# Covering the helical face of an Hpt domain

The surface under this binder is built from helices, with a stretch of methionines, leucines and aromatic rings bordered by lysines and glutamates. It belongs to an Hpt domain-containing protein from Gracilimonas. All structures and binding outcomes here were computed, and none was measured in an assay.

Target sequence: MGKIDLSYLENMSGGDNAMIVEMIELFLQETPLHLDNLKEADQNSQWNKVASEAHKIKPIMLYVGLSELNLVCKKIEDNAKGDQDPELSNELIKQLEAGYKDVSGDLETKIEELR

Starting minibinder, 94 residues: NAALRLLGRVSLVPLFQDSDGRYKIRMPDGTIASARRQNDDPNVYVFDFVHRGRRYRAFGIVDPDDELVEPDEDDEDPDDYAPTGLLFVEDLDQ

Folding the sequences together gives this model.
Amino acid sequence: MGKIDLSYLENMSGGDNAMIVEMIELFLQETPLHLDNLKEADQNSQWNKVASEAHKIKPIMLYVGLSELNLVCKKIEDNAKGDQDPELSNELIKQLEAGYKDVSGDLETKIEELR
Amino acid sequence: NAALRLLGRVSLVPLFQDSDGRYKIRMPDGTIASARRQNDDPNVYVFDFVHRGRRYRAFGIVDPDDELVEPDEDDEDPDDYAPTGLLFVEDLDQ
Repeated sequence: MGKIDLSYLENMSGGDNAMIVEMIELFLQETPLHLDNLKEADQNSQWNKVASEAHKIKPIMLYVGLSELNLVCKKIEDNAKGDQDPELSNELIKQLEAGYKDVSGDLETKIEELR
Repeated sequence: NAALRLLGRVSLVPLFQDSDGRYKIRMPDGTIASARRQNDDPNVYVFDFVHRGRRYRAFGIVDPDDELVEPDEDDEDPDDYAPTGLLFVEDLDQ
């Protein structure tokens, strides 16, 4: 489903494990907040906000190499800007949330390895 | 609280482009920094800049196909914008 790839963060940090841990911690702190906002906007049919929240999450997925989830974010955003199909939006957001939960445990393990 | 986000070595901040194509970064304290991109990698953007007397480096992935979004000076919630990117920012003087 989602294979984490930390090579981007390793390159940006110059291999500084303390910095990589901080970057992953920011990812784990910020992503649930954006997902909650996205779900709320979707439930209230606030399509402009669905688009903006998906837009914010999109680059965050790439920092840990989650290209499939990045693509899901693009689809959520495009639907919100275009057809505004509520069933598609809800299904894509569920897919995004499930994918995040699958990888969040792996990221917590990686933090412990780097400490 | 934006001040608490600055207690770590690295923060996550939104990047914008204004209508003239100039890059702007909303810092954790809510103020806007102007920054010039210092590299030409197609996917990874790096900015070195001075803001309020301190040196910073911001870096991250930017989607070049995203629409330009100017920050709204009257908006009380800066996270409602659709930024050009979200960058990690490091305080180089800390």

The starting design laid strands across this surface, with loops at the edges. Each mutant was made from the parent, the best design up to that point, and compared with it. Swaps always refer to the binder.

## The acidic loop

Swapping A to E at position 82 preserved predicted binding, and the parent stayed. The alanine had no steady contact. The glutamate reached target S52 but also approached target E77, so repulsion may have offset any gain.

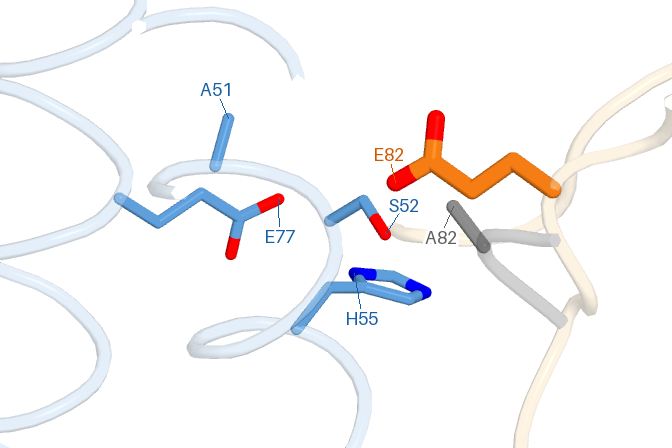
A to E at position 82 near target S52, H55 and E77, with the old side chain gray, the new one orange and target residues blue. Dashes in these pictures mark polar contacts in a single prediction; the text goes by what most predictions agree on, which may be fewer bonds.

With D to Y at position 79 and D to F at position 80, predicted affinity fell below the parent's. Neither aspartate had held a steady contact, and the mutant could not be placed confidently. Replacing soluble charges with rings may have unsettled the loop.

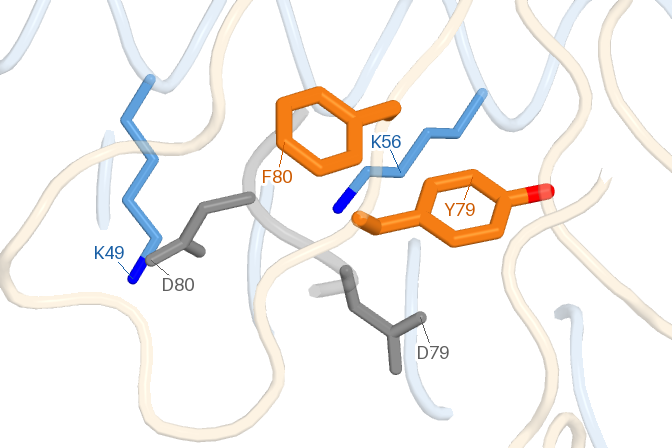
D to Y at position 79 and D to F at position 80, laid onto the parent's pose near target K49 and K56.

## The central strands

Changing F to S at position 59 made the modelled hold far looser. On strand 5, the phenylalanine had rested against target M12 and M23. With serine, no reliable pose emerged, probably because a small polar group cannot cover those greasy side chains.

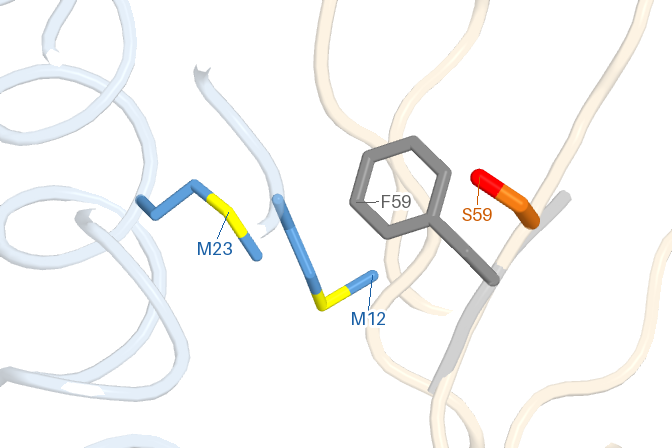
F to S at position 59, with target M12 and M23.

Pairing F to L at position 59 with F to L at position 88 weakened predicted binding. On strand 6, binder F88 had met target L9, M23, L26 and Y63. The mutant's placement was uncertain. Smaller leucines may underfill the interface, though the two swaps cannot be separated.

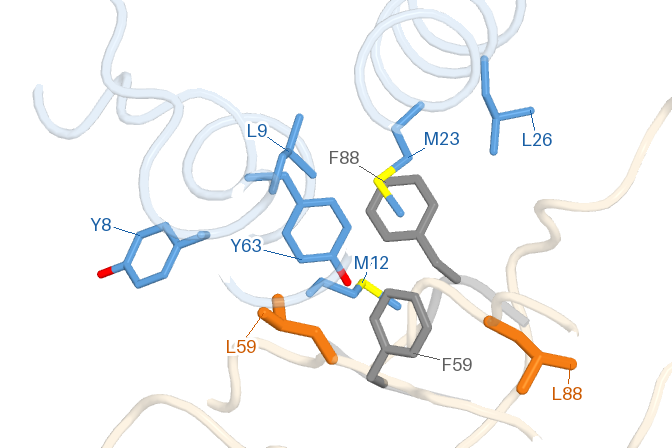
F to L at positions 59 and 88, with target L9, M12, M23, L26 and Y63.

After F to W at position 88, predicted affinity diminished. Tryptophan kept target M23, L26 and Y63 but lost L9, and new contacts from binder P83 and L86 did not compensate. The larger, rigid ring probably fitted this space less well.

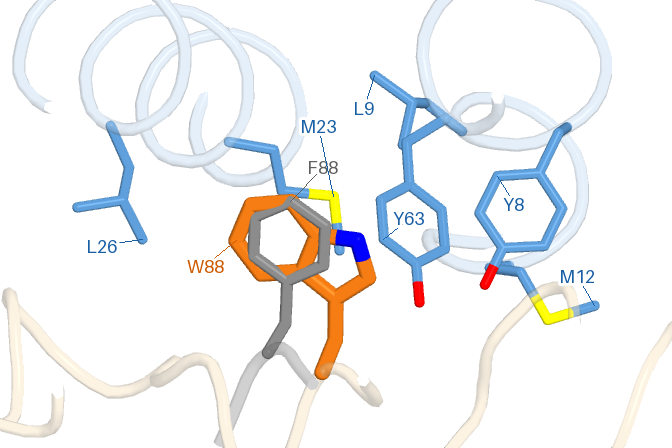
F to W at position 88, with target L9, M23, L26 and Y63.

Swapping L to M at position 86 and F to M at position 88 tightened the modelled hold, and this mutant became the parent. Position 86 traded target I60 for P59, keeping K56 and a backbone hydrogen bond to Y63. Binder F59 gained its own backbone bond to target Y63.

Like tryptophan, binder M88 lost target L9 while keeping the other contacts, so that loss alone does not explain either result. Flexible methionines may have let the strands settle better, but neither swap can take sole credit.

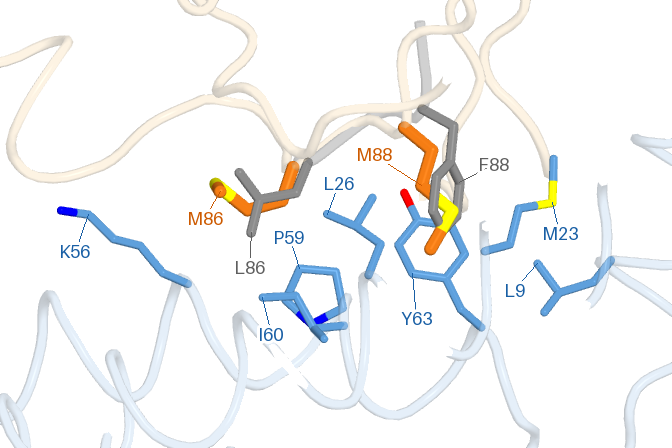
L to M at position 86 and F to M at position 88, with target M23, L26, K56, P59, I60 and Y63.

## Around the central patch

The swap of E to R at position 90 weakened predicted binding. The glutamate had lain against target M19. Arginine also reached target S13 and hydrogen bonded to the M12 backbone, but the pose shifted. Binder F59 lost target M23 and its bond to Y63, and binder L12 lost target I60. These losses apparently outweighed new polar contacts at the rim.

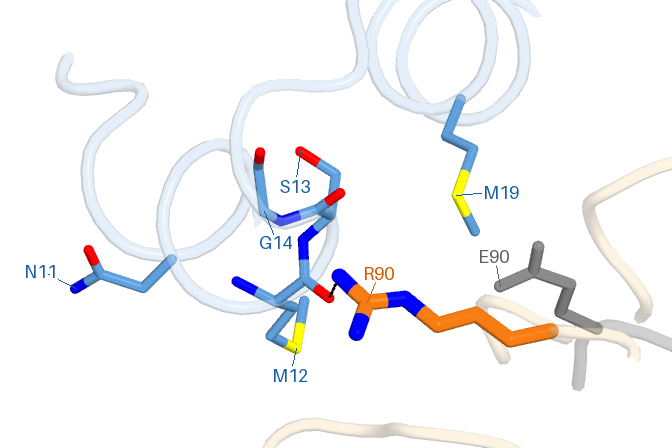
E to R at position 90 near target M12, S13 and M19, with the parent laid onto the new pose.

Predicted affinity dropped with I to V at position 61. Both side chains met target Y8, L62 and Y63, and the mutant even added a salt bridge from binder R9 to target E22. The contacts do not explain the drop, although the shorter valine may fill the space less snugly.

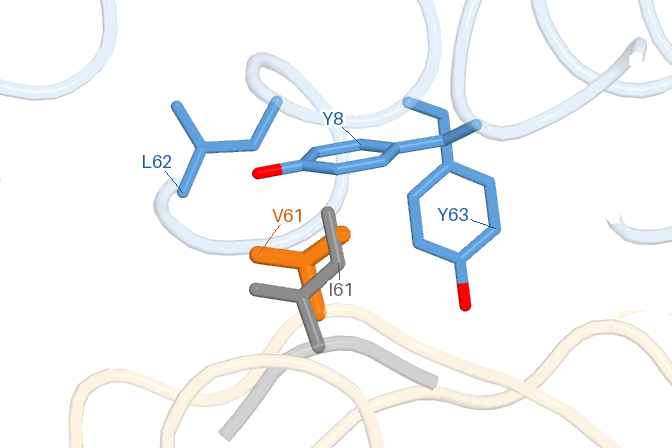
I to V at position 61, with target Y8, L62 and Y63.

Changing L to S at position 12 left the modelled hold much looser. This strand 1 leucine had spanned target L26, E30 and I60, whereas serine reached only L26. Binder V10 also lost target L26, and binder F59 lost its bond to target Y63. The leucine's nonpolar bulk seems to have steadied neighboring contacts.

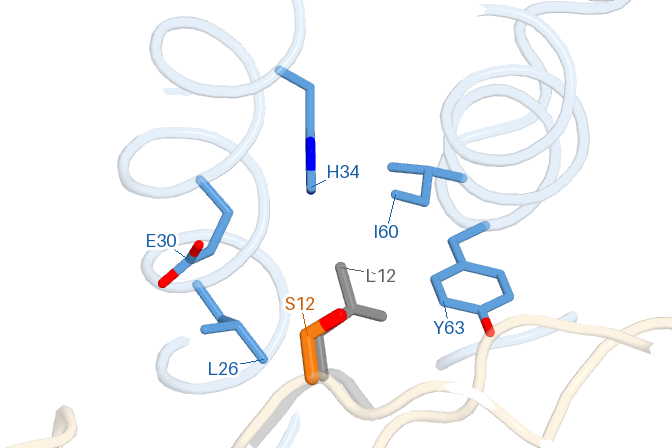
L to S at position 12, with target L26, E30 and I60.

One mutant combined R to E at position 9, V to A at position 10, L to H at position 68 and D to M at position 72. Predicted binding weakened sharply, with no dependable pose. Binder R9 had touched target M19 and made a backbone bond to E22, while binder V10 had covered target M19 and L26. The other two positions had no steady contact. Lost packing and a negative charge near target E22 are plausible causes, but neither was isolated.

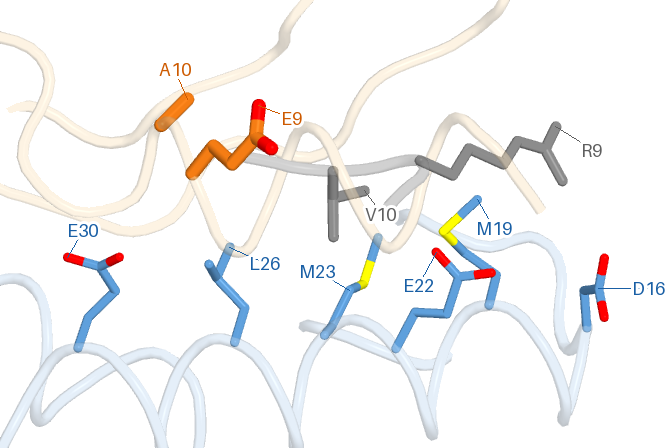
R to E at position 9 and V to A at position 10, laid onto the parent's pose near target M19, E22 and L26.

With Y to D at position 81 and E to R at position 90, predicted affinity fell far below the parent's. The tyrosine had grazed target S52 and K56, and the aspartate only brushed H55. Position 90 stayed against target M19. The pose shifted again, with the same central losses as for arginine alone, which may account for much of the decline.

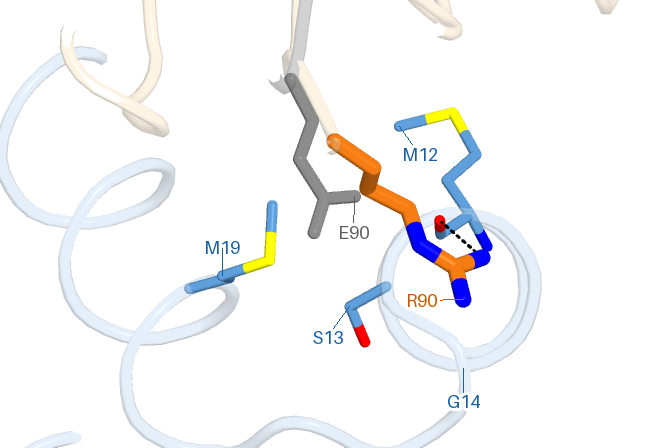
E to R at position 90 near target M12 and M19, with the parent laid onto the new pose.

Swapping V to W at position 10 gave a tighter modelled hold and a new parent. Valine had touched target M19 and L26. Tryptophan kept both, extended over E22 and M23, and hydrogen bonded to E22. Its broad ring and NH group seem suited to a spot where nonpolar surface meets an acid.

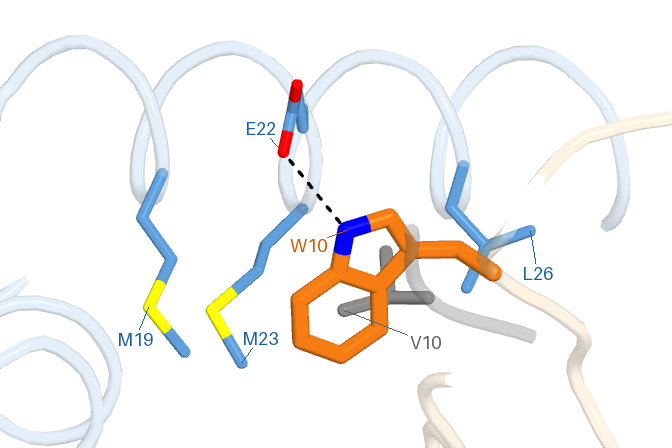
V to W at position 10, with target M19, E22, M23 and L26.

## The loops and supporting scaffold

Together, Y to F at position 23, A to I at position 35, Y to D at position 81 and E to R at position 90 strengthened predicted binding, and all four were carried forward. Positions 23 and 35 had no steady contact before or after. Position 81 still grazed target S52 and K56, and position 90 brushed E22 as well as M19.

Elsewhere, binder D77 gained a salt bridge to target K49, although binder D66 lost one to target K58 and binder D79 neared the like-charged target E53. The swaps at 81 and 90 had fared badly on the previous parent. Binder W10 or the two scaffold swaps may have altered their effect, but the contacts do not settle this.

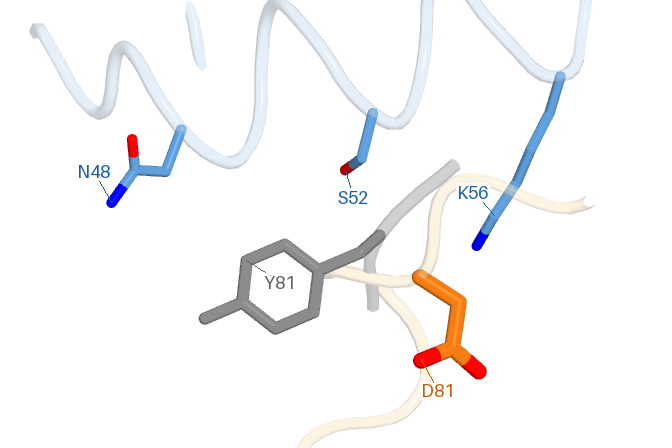
Y to D at position 81, with target N48, S52 and K56.

Predicted affinity declined after P to F at position 71. Neither loop residue held a steady target contact, yet the salt bridge from binder D77 to target K49 disappeared. Proline's rigidity may have helped position the acidic loop.

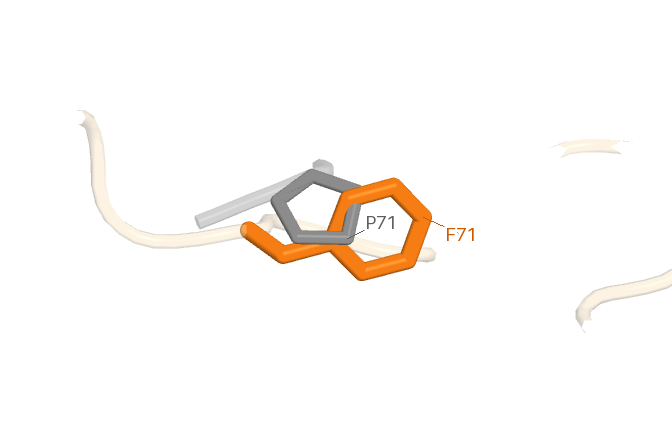
P to F at position 71, with no target residue close enough to draw.

Changing I to V at position 25 left the modelled hold about the same, so the parent stayed. Neither side chain on strand 2 engaged the target steadily, and the scaffold apparently tolerated the trim.

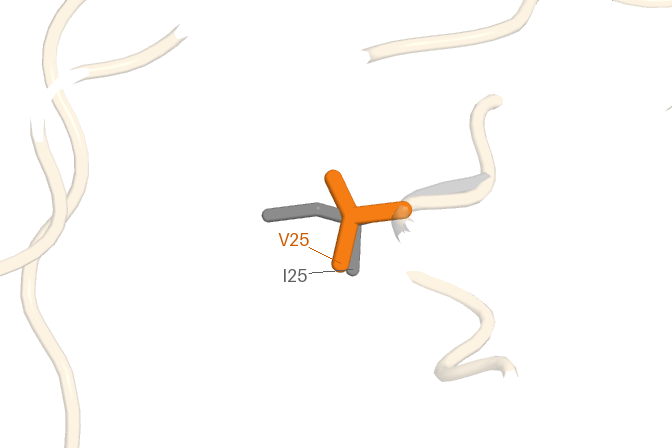
I to V at position 25, with no target residue close enough to draw.

## The strands over target M12 and Y63

Combining M to L at position 86 with L to M at position 87 greatly weakened predicted binding and left the pose uncertain. Binder M86 had covered target K56, P59 and I60 and bonded to Y63 through its backbone, while binder L87 had only skimmed target Y63. The starting design accommodated leucine at 86, so the cause could be its changed surroundings or the swap at 87.

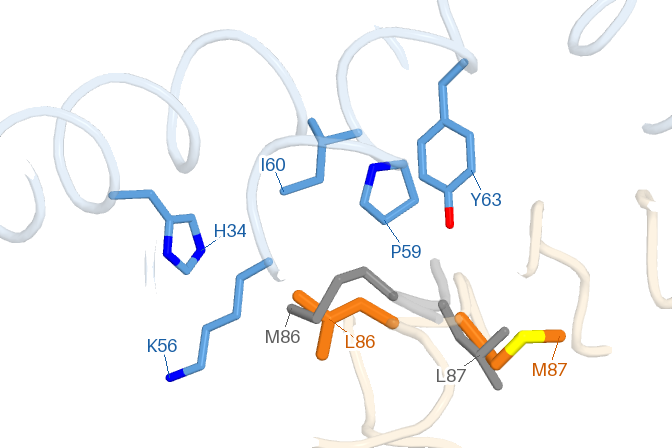
M to L at position 86 and L to M at position 87, with target K56, P59, I60 and Y63.

With L to F at position 7, N to Q at position 43, F to V at position 59 and D to E at position 79, predicted affinity fell steeply. Position 7 lost a faint contact with target E22, while position 43 met target Y8 more fully. Binder V59 kept target M12 but lost M19, M23 and the bond to Y63. Binder E79 gave up backbone bonds to target S52 and K56, and the bridge to target K49 vanished. Shrinking position 59 is a likely contributor, given the earlier swaps there, but the loop may share the blame.

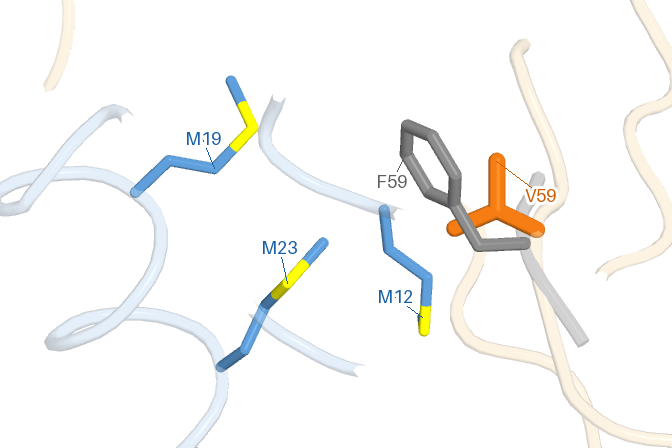
F to V at position 59, with target M12, M19 and M23.

## What this surface wants

The best design carried W10, F23, I35, D81, M86, M88 and R90. Its interface was confidently modelled, and it was predicted to bind far better than the start.

Final sequence: NAALRLLGRWSLVPLFQDSDGRFKIRMPDGTIASIRRQNDDPNVYVFDFVHRGRRYRAFGIVDPDDELVEPDEDDEDPDDDAPTGMLMVRDLDQ

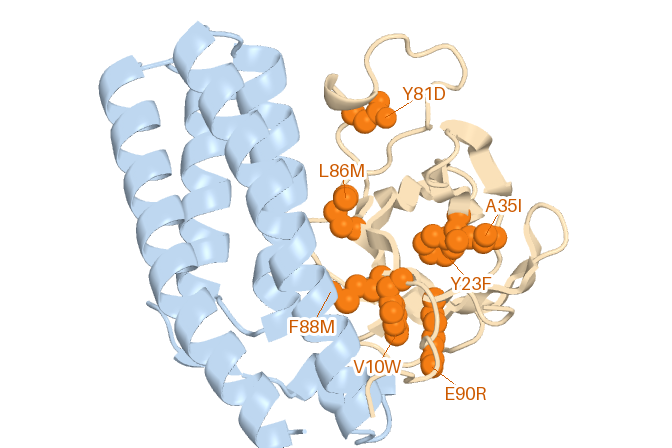
The final complex, with the target pale blue, the binder pale orange and side chains that differ from the start as orange spheres.

The predictions favor substantial nonpolar side chains across the binder's strands: tryptophan at 10 beside target M19 and E22, leucine at 12 toward target I60, phenylalanine at 59 over target M12 and M23, and isoleucine at 61 against target Y8 and L62. They also favor methionines at 86 and 88, supported as a pair, with backbone hydrogen bonds to target Y63. At the edge, they favor an acidic loop in which binder D77 reaches target K49, with proline kept at 71.

They argue against small or polar replacements at binder positions 12 and 59, trimming 61, tryptophan at 88, and paired rings at 79 and 80. Arginine at 90 depended on context, and in these models new rim contacts did not pay when the central ones slipped.